Designing a minibinder against a Bacillota antibiotic biosynthesis monooxygenase

Target monooxygenase sequence: MIKVVAKAKLKPGIAVEDYLVQARELVAETRKEEGCITYALHQDINDPSVVTMLEEWVDEEALNRHGQAEHVKRIVPGLKELRESSEINIYKEVE

Starting binder, 81 residues: QNPYPNFLKPGMSMEEAAAEARRYAEFLYRRIRDDEELRAGIRAGFRQIKRFIRRRGGSDREFEALVAEFKAARAEEAARQ

Predicted starting complex, target first:
Amino acid sequence: MIKVVAKAKLKPGIAVEDYLVQARELVAETRKEEGCITYALHQDINDPSVVTMLEEWVDEEALNRHGQAEHVKRIVPGLKELRESSEINIYKEVE
Amino acid sequence: QNPYPNFLKPGMSMEEAAAEARRYAEFLYRRIRDDEELRAGIRAGFRQIKRFIRRRGGSDREFEALVAEFKAARAEEAARQ
């Protein structure tokens, strides 16, 4: 199983709801992907301008297909315009 | 709602779970005719495997092993068509 932590800091003045308006379709379409186990947007409880997508993928192939998905290519550019910065970390559980 | 059978029950051994994953792959490929329904059944299969491994306190290695059994059964069924 592959876990992804996709953290984003929103630009000053952007409310998380403005991000959610655009993100809801991405979440709905991504959850239909064959190898998607978990895909959910979270907000930092100490910093309301920080949002994080917490993801679980069955394997790396599923994550790679996600990166090439039509809904990702269509929706993600608009989300990137709302972000001041982002950090994506990809993990596999250690034994 | 998931319309697909919950093929993994609490208390199954890994061997029993692998056998049920194979039966579920047979169900999907022999009973499901619509491509979108087949894809949804496959997603449900992976999510059931994750839930089963989590509930038994299983490792990621056990998750990957059961996923590999399910994928192998799917490939075998696809080759029969």

The target site combined acidic side chains (E34, E56, D59, E93, E95), exposed backbone from R31 to I37, and a hydrophobic patch of M1, I37 and V58. The binder faced it with helices 2 and 3. All structures and binding outcomes here came from computation, not experiment.

Each candidate was built on the best design so far, called the reference. Residues belong to the binder unless marked as the target's.

1. I42→Y/K50→Y was expected to leave binding about as it was. Y42 lay against target E34 as isoleucine had. Y50 still touched target M1 and I37 but lost lysine's salt bridge to target E56, suggesting that this bridge was dispensable. The starting design remained the reference.

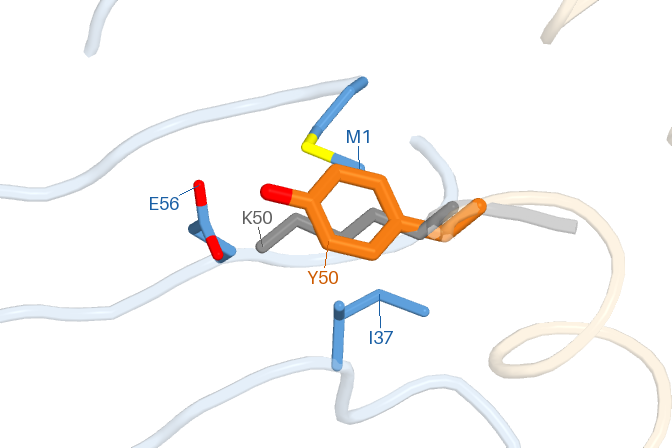
K50→Y, with the old side chain gray, the new one orange, and target M1, I37 and E56 blue. The close-ups each come from a single predicted structure, whose polar contacts are dashed; the discussion ignores those that don't recur across predictions.

2. The F27→W/R47→Q/S59→R variant was predicted to bind more tightly than the reference. In the loop, where serine had no lasting contact, R59 paired with target E93 and hydrogen-bonded to target V94's backbone. Position 47 traded hydrogen bonds with the target backbone at R31 and C36 for one at I37, while position 27 stayed off the interface. The added charge pair plausibly helped, though no mutation was isolated. All three were carried forward.

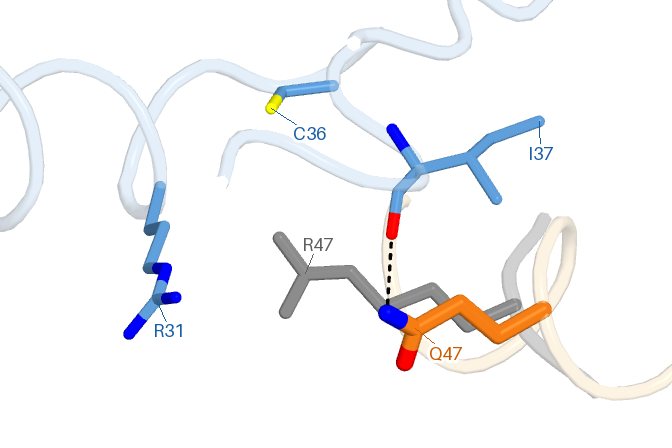
R47→Q beside target R31, C36 and I37.

3. If tested, F46→W/D60→N should, by prediction, come out far behind the reference. F46 had rested on target G35 and V58, and D60 had made a backbone hydrogen bond with target E93. No reliable complex emerged, so crowding by the larger tryptophan was only a possible cause.

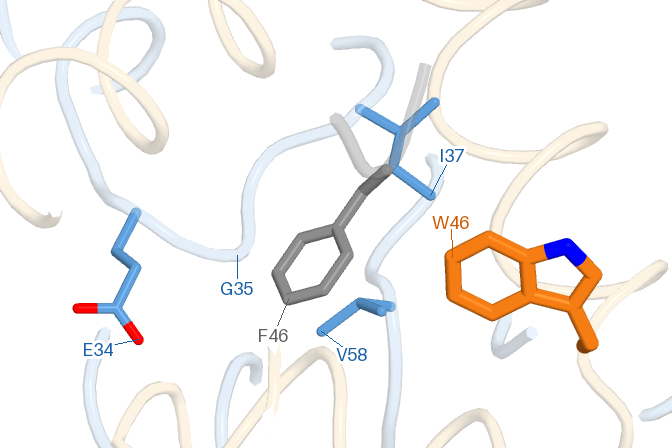
F46→W overlaid on the reference pose, with target E34, G35, I37 and V58.

4. The R43→K/K71→R variant would presumably show weaker binding, as modelled. R71 preserved the salt bridge to target D59. K43 still hydrogen-bonded to the target backbone but lacked arginine's packing against target E34, and F63 left target I37. Conserving charge was apparently not enough.

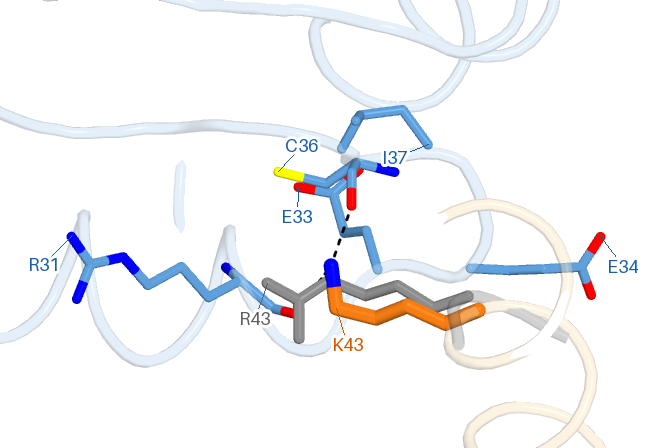
R43→K near target R31, E34 and C36.

5. R43→S/R61→Y likely disfavored complex formation, by a large computed margin. No dependable pose was found. Serine was probably too short to replace R43 against target R31 and E34, and tyrosine could not reproduce R61's salt bridge to target E95.

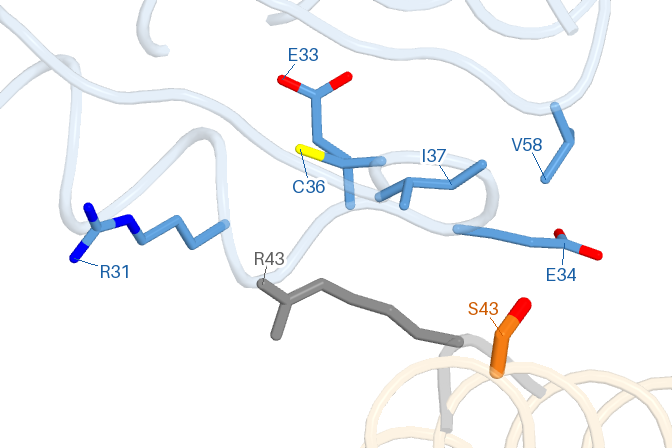
R43→S with target R31, E33, E34 and C36.

6. R39→D/D60→E/V67→Y was expected to weaken binding greatly. Position 39 lost its contact with target E34, while Y67 reached that residue in a shifted pose. E60 paired with target K3 but sat near target E56 as well as E93. Bringing carboxylates toward this acidic surface may have outweighed the new contacts.

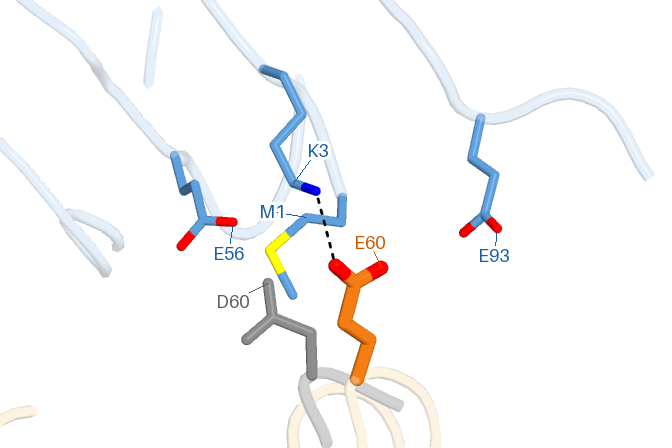
D60→E with target M1, K3, E56 and E93, the old binder overlaid on the new pose.

7. The E64→K/V67→A variant was predicted to bind far less tightly, and could not be placed with confidence. In helix 3, E64 had hydrogen-bonded to target M1's backbone and V67 had covered target V58. Either the charge reversal near target K92 or the smaller hydrophobic side chain could have been responsible.

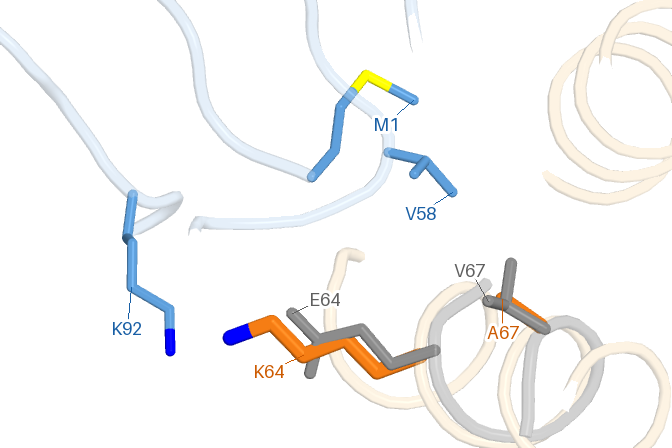
E64→K/V67→A overlaid on the reference pose, with target M1, V58 and K92.

8. If tested, E36→P/F63→W would be expected to trail the reference. W63 retained the hydrophobic patch and added a hydrogen bond to target V58's backbone, while P36 gave up only a glancing contact with target K32. However, R43 and R59 lost their hydrogen bonds to the target backbone, perhaps because the bulkier ring or the proline in helix 2 altered the fit.

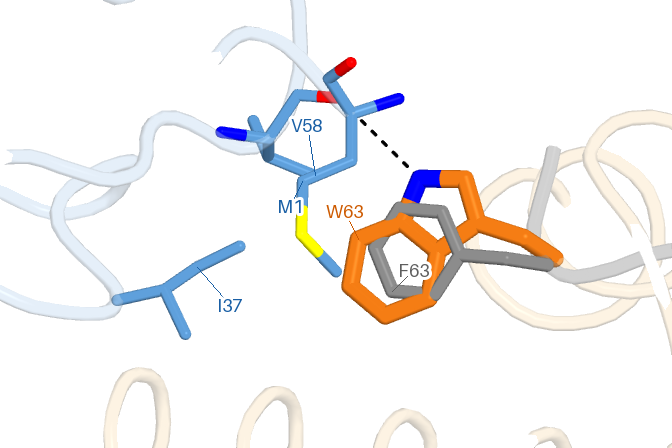
F63→W against target M1, I37 and V58.

9. I42→M/R59→I/R61→K likely disfavored complex formation, and the predicted loss was large. Isoleucine could not supply R59's polar bonds to target E93 and V94. Without a trustworthy pose, it was unclear whether M42 and K61 maintained the earlier contacts with target E34 and E95.

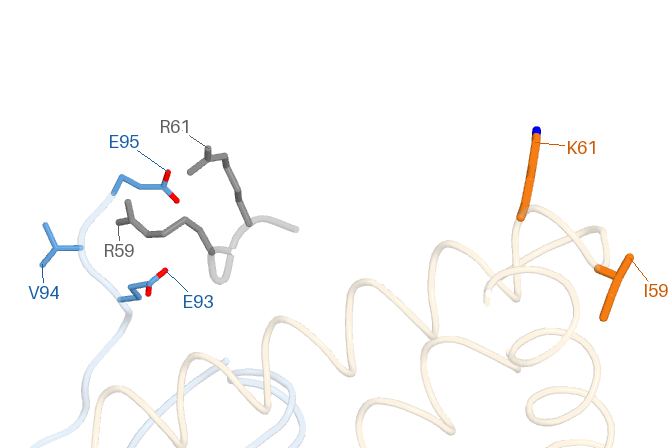
R59→I/R61→K overlaid on the reference pose, with target E93, V94 and E95.

10. F70→L/E77→F likely favored complex formation, according to the prediction. Neither helix 3 position had a steady target contact before or after. F46 regained its packing against target E34, but the contacts did not otherwise explain the gain. This candidate became the reference.

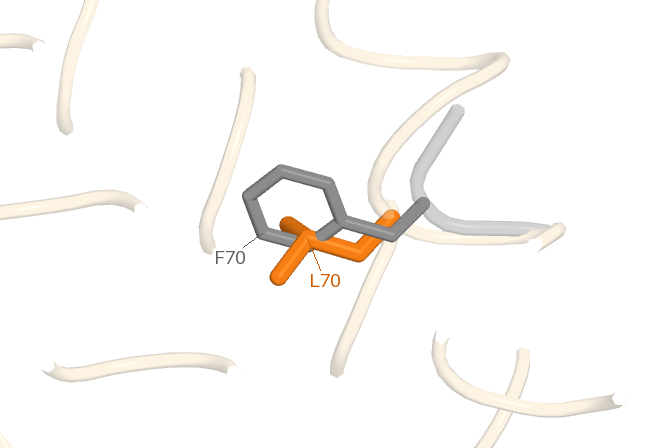
F70→L, with no target residue near enough to draw.

11. L38→F/K50→A/E69→V was expected to weaken binding sharply, and gave no reliable pose. K50 had touched target M1 and paired with target E56, whereas L38 and E69 had no steady target partner. The visible loss was at position 50, but mutations outside an interface can also disturb a binder's fold.

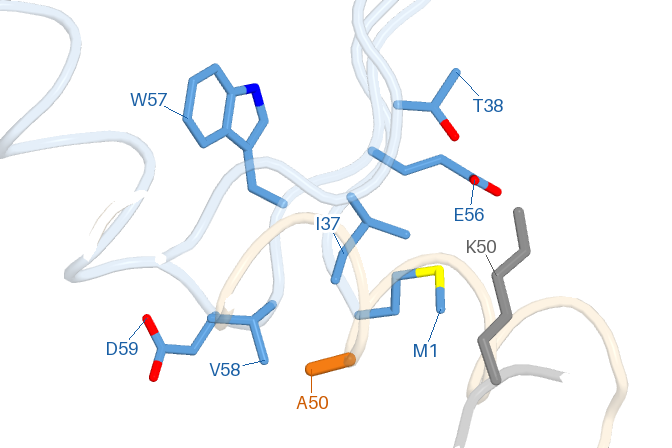
K50→A overlaid on the reference pose, with target M1, I37, E56 and V58.

12. The A21→V/K50→A variant was predicted to bind far more tightly than the reference. A50 packed against target I37, R54 took over the salt bridge to target E56, and Q47 hydrogen-bonded to target C36's backbone. Alanine may have let helix 2 settle better, although V21, away from the interface, could have contributed. The result also cast suspicion on L38→F or E69→V in the previous candidate. A21→V/K50→A was carried forward.

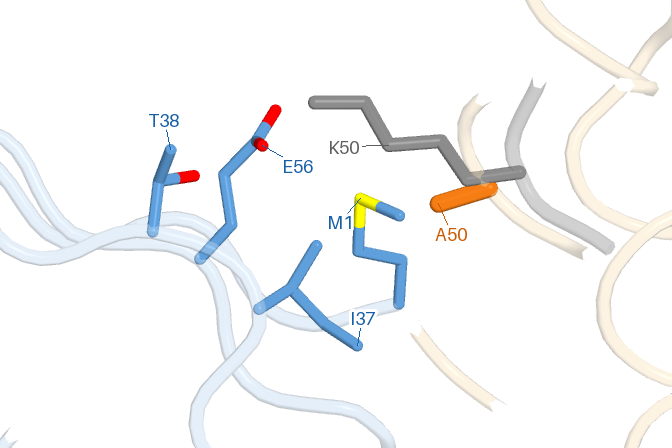
K50→A beside target M1, I37, T38 and E56.

13. If tested, A50→L/R74→K should fall far behind the reference, as computed. No convincing complex formed. Leucine might have disrupted alanine's fit against target I37, or lysine might have failed to replace R74's bridge to target E34. Tyrosine had been tolerated at position 50 in an earlier background, so size alone was an incomplete explanation.

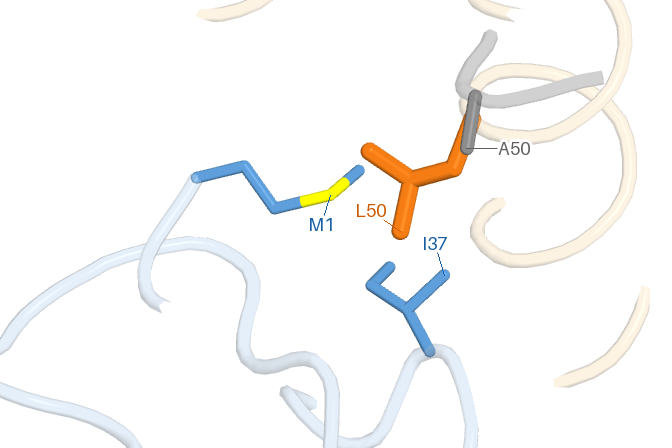
A50→L overlaid on the reference pose, with target M1 and I37.

14. The Q47→R/R59→S/R74→L variant would presumably bind more weakly, going by the model. R47 added a hydrogen bond to target R31's backbone, but S59 only grazed target E93 and L74 lost target E34. Giving up these salt bridges probably cost more than the hydrogen bond returned.

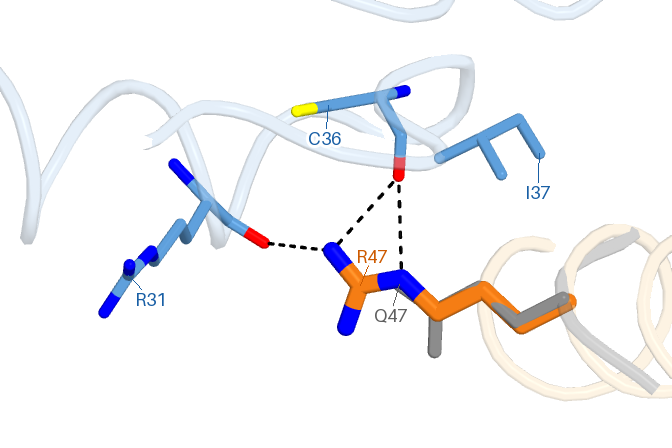
Q47→R beside target R31, C36 and I37.

15. F63→L/V67→L likely disfavored complex formation, with a large predicted drop and no dependable pose. F63 had covered target M1 and V58, and V67 had also met target V58. Both replacements were hydrophobic, suggesting that the patch required a particular shape as well.

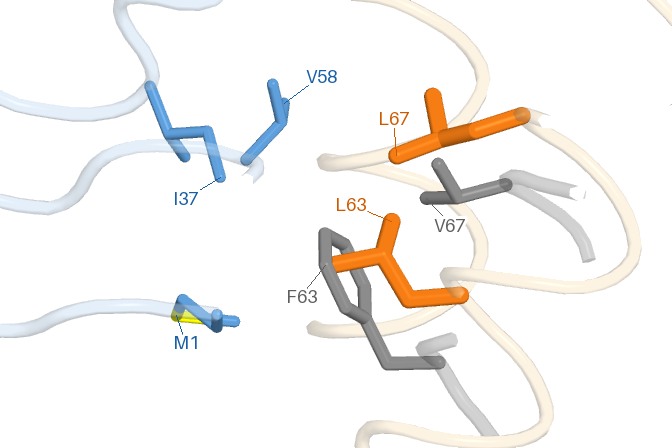
F63→L/V67→L overlaid on the reference pose, with target M1, I37 and V58.

16. I42→V/F46→L/R54→Q was expected to weaken binding greatly. V42 no longer reached target E34, L46 merely brushed target G35, I37 and V58, and Q54 lost the salt bridge to target E56. Shortening these side chains together appeared to loosen helix 2's hold.

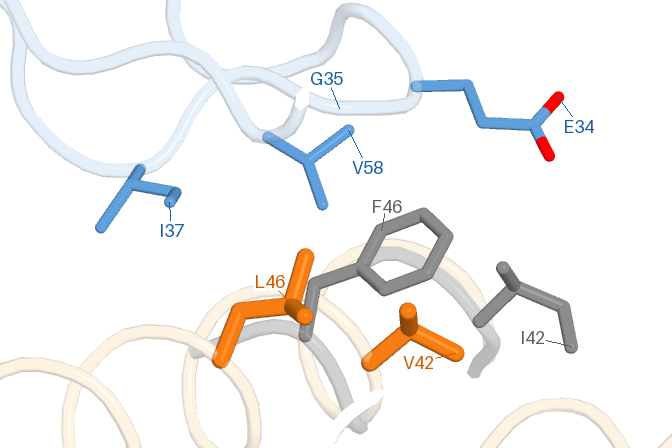
I42→V/F46→L with target E34, G35, I37 and V58.

The best design was candidate 12, carrying A21→V/F27→W/R47→Q/K50→A/S59→R/F70→L/E77→F. It had a confidently modelled interface and was predicted to bind far better than the start.

Final sequence: QNPYPNFLKPGMSMEEAAAEVRRYAEWLYRRIRDDEELRAGIRAGFQQIARFIRRRGGRDREFEALVAELKAARAEFAARQ

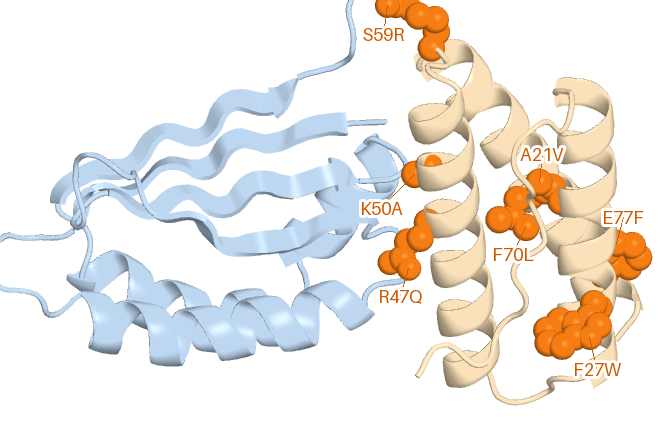
The final complex, with the target pale blue, the binder pale orange and side chains changed from the start as orange spheres.

For this target, the predictions favored a hydrophobic center of F46, F63 and V67 around target V58, with a small A50 against target I37 and I42 against target E34. Around that center, they favored basic side chains facing acids: R54, R59, K71 and R74 paired with target E56, E93, D59 and E34, respectively. R43 and Q47 supplied hydrogen bonds to the target backbone, and acidic D60 and E64 met target K92.

Because mutations came in groups, these preferences remained inferences. The predictions argued against resizing the central phenylalanines, replacing the arginines at 43, 54, 59 or 74 (even with lysine at 43 or 74), and bringing more negative charge toward the target's acidic surface.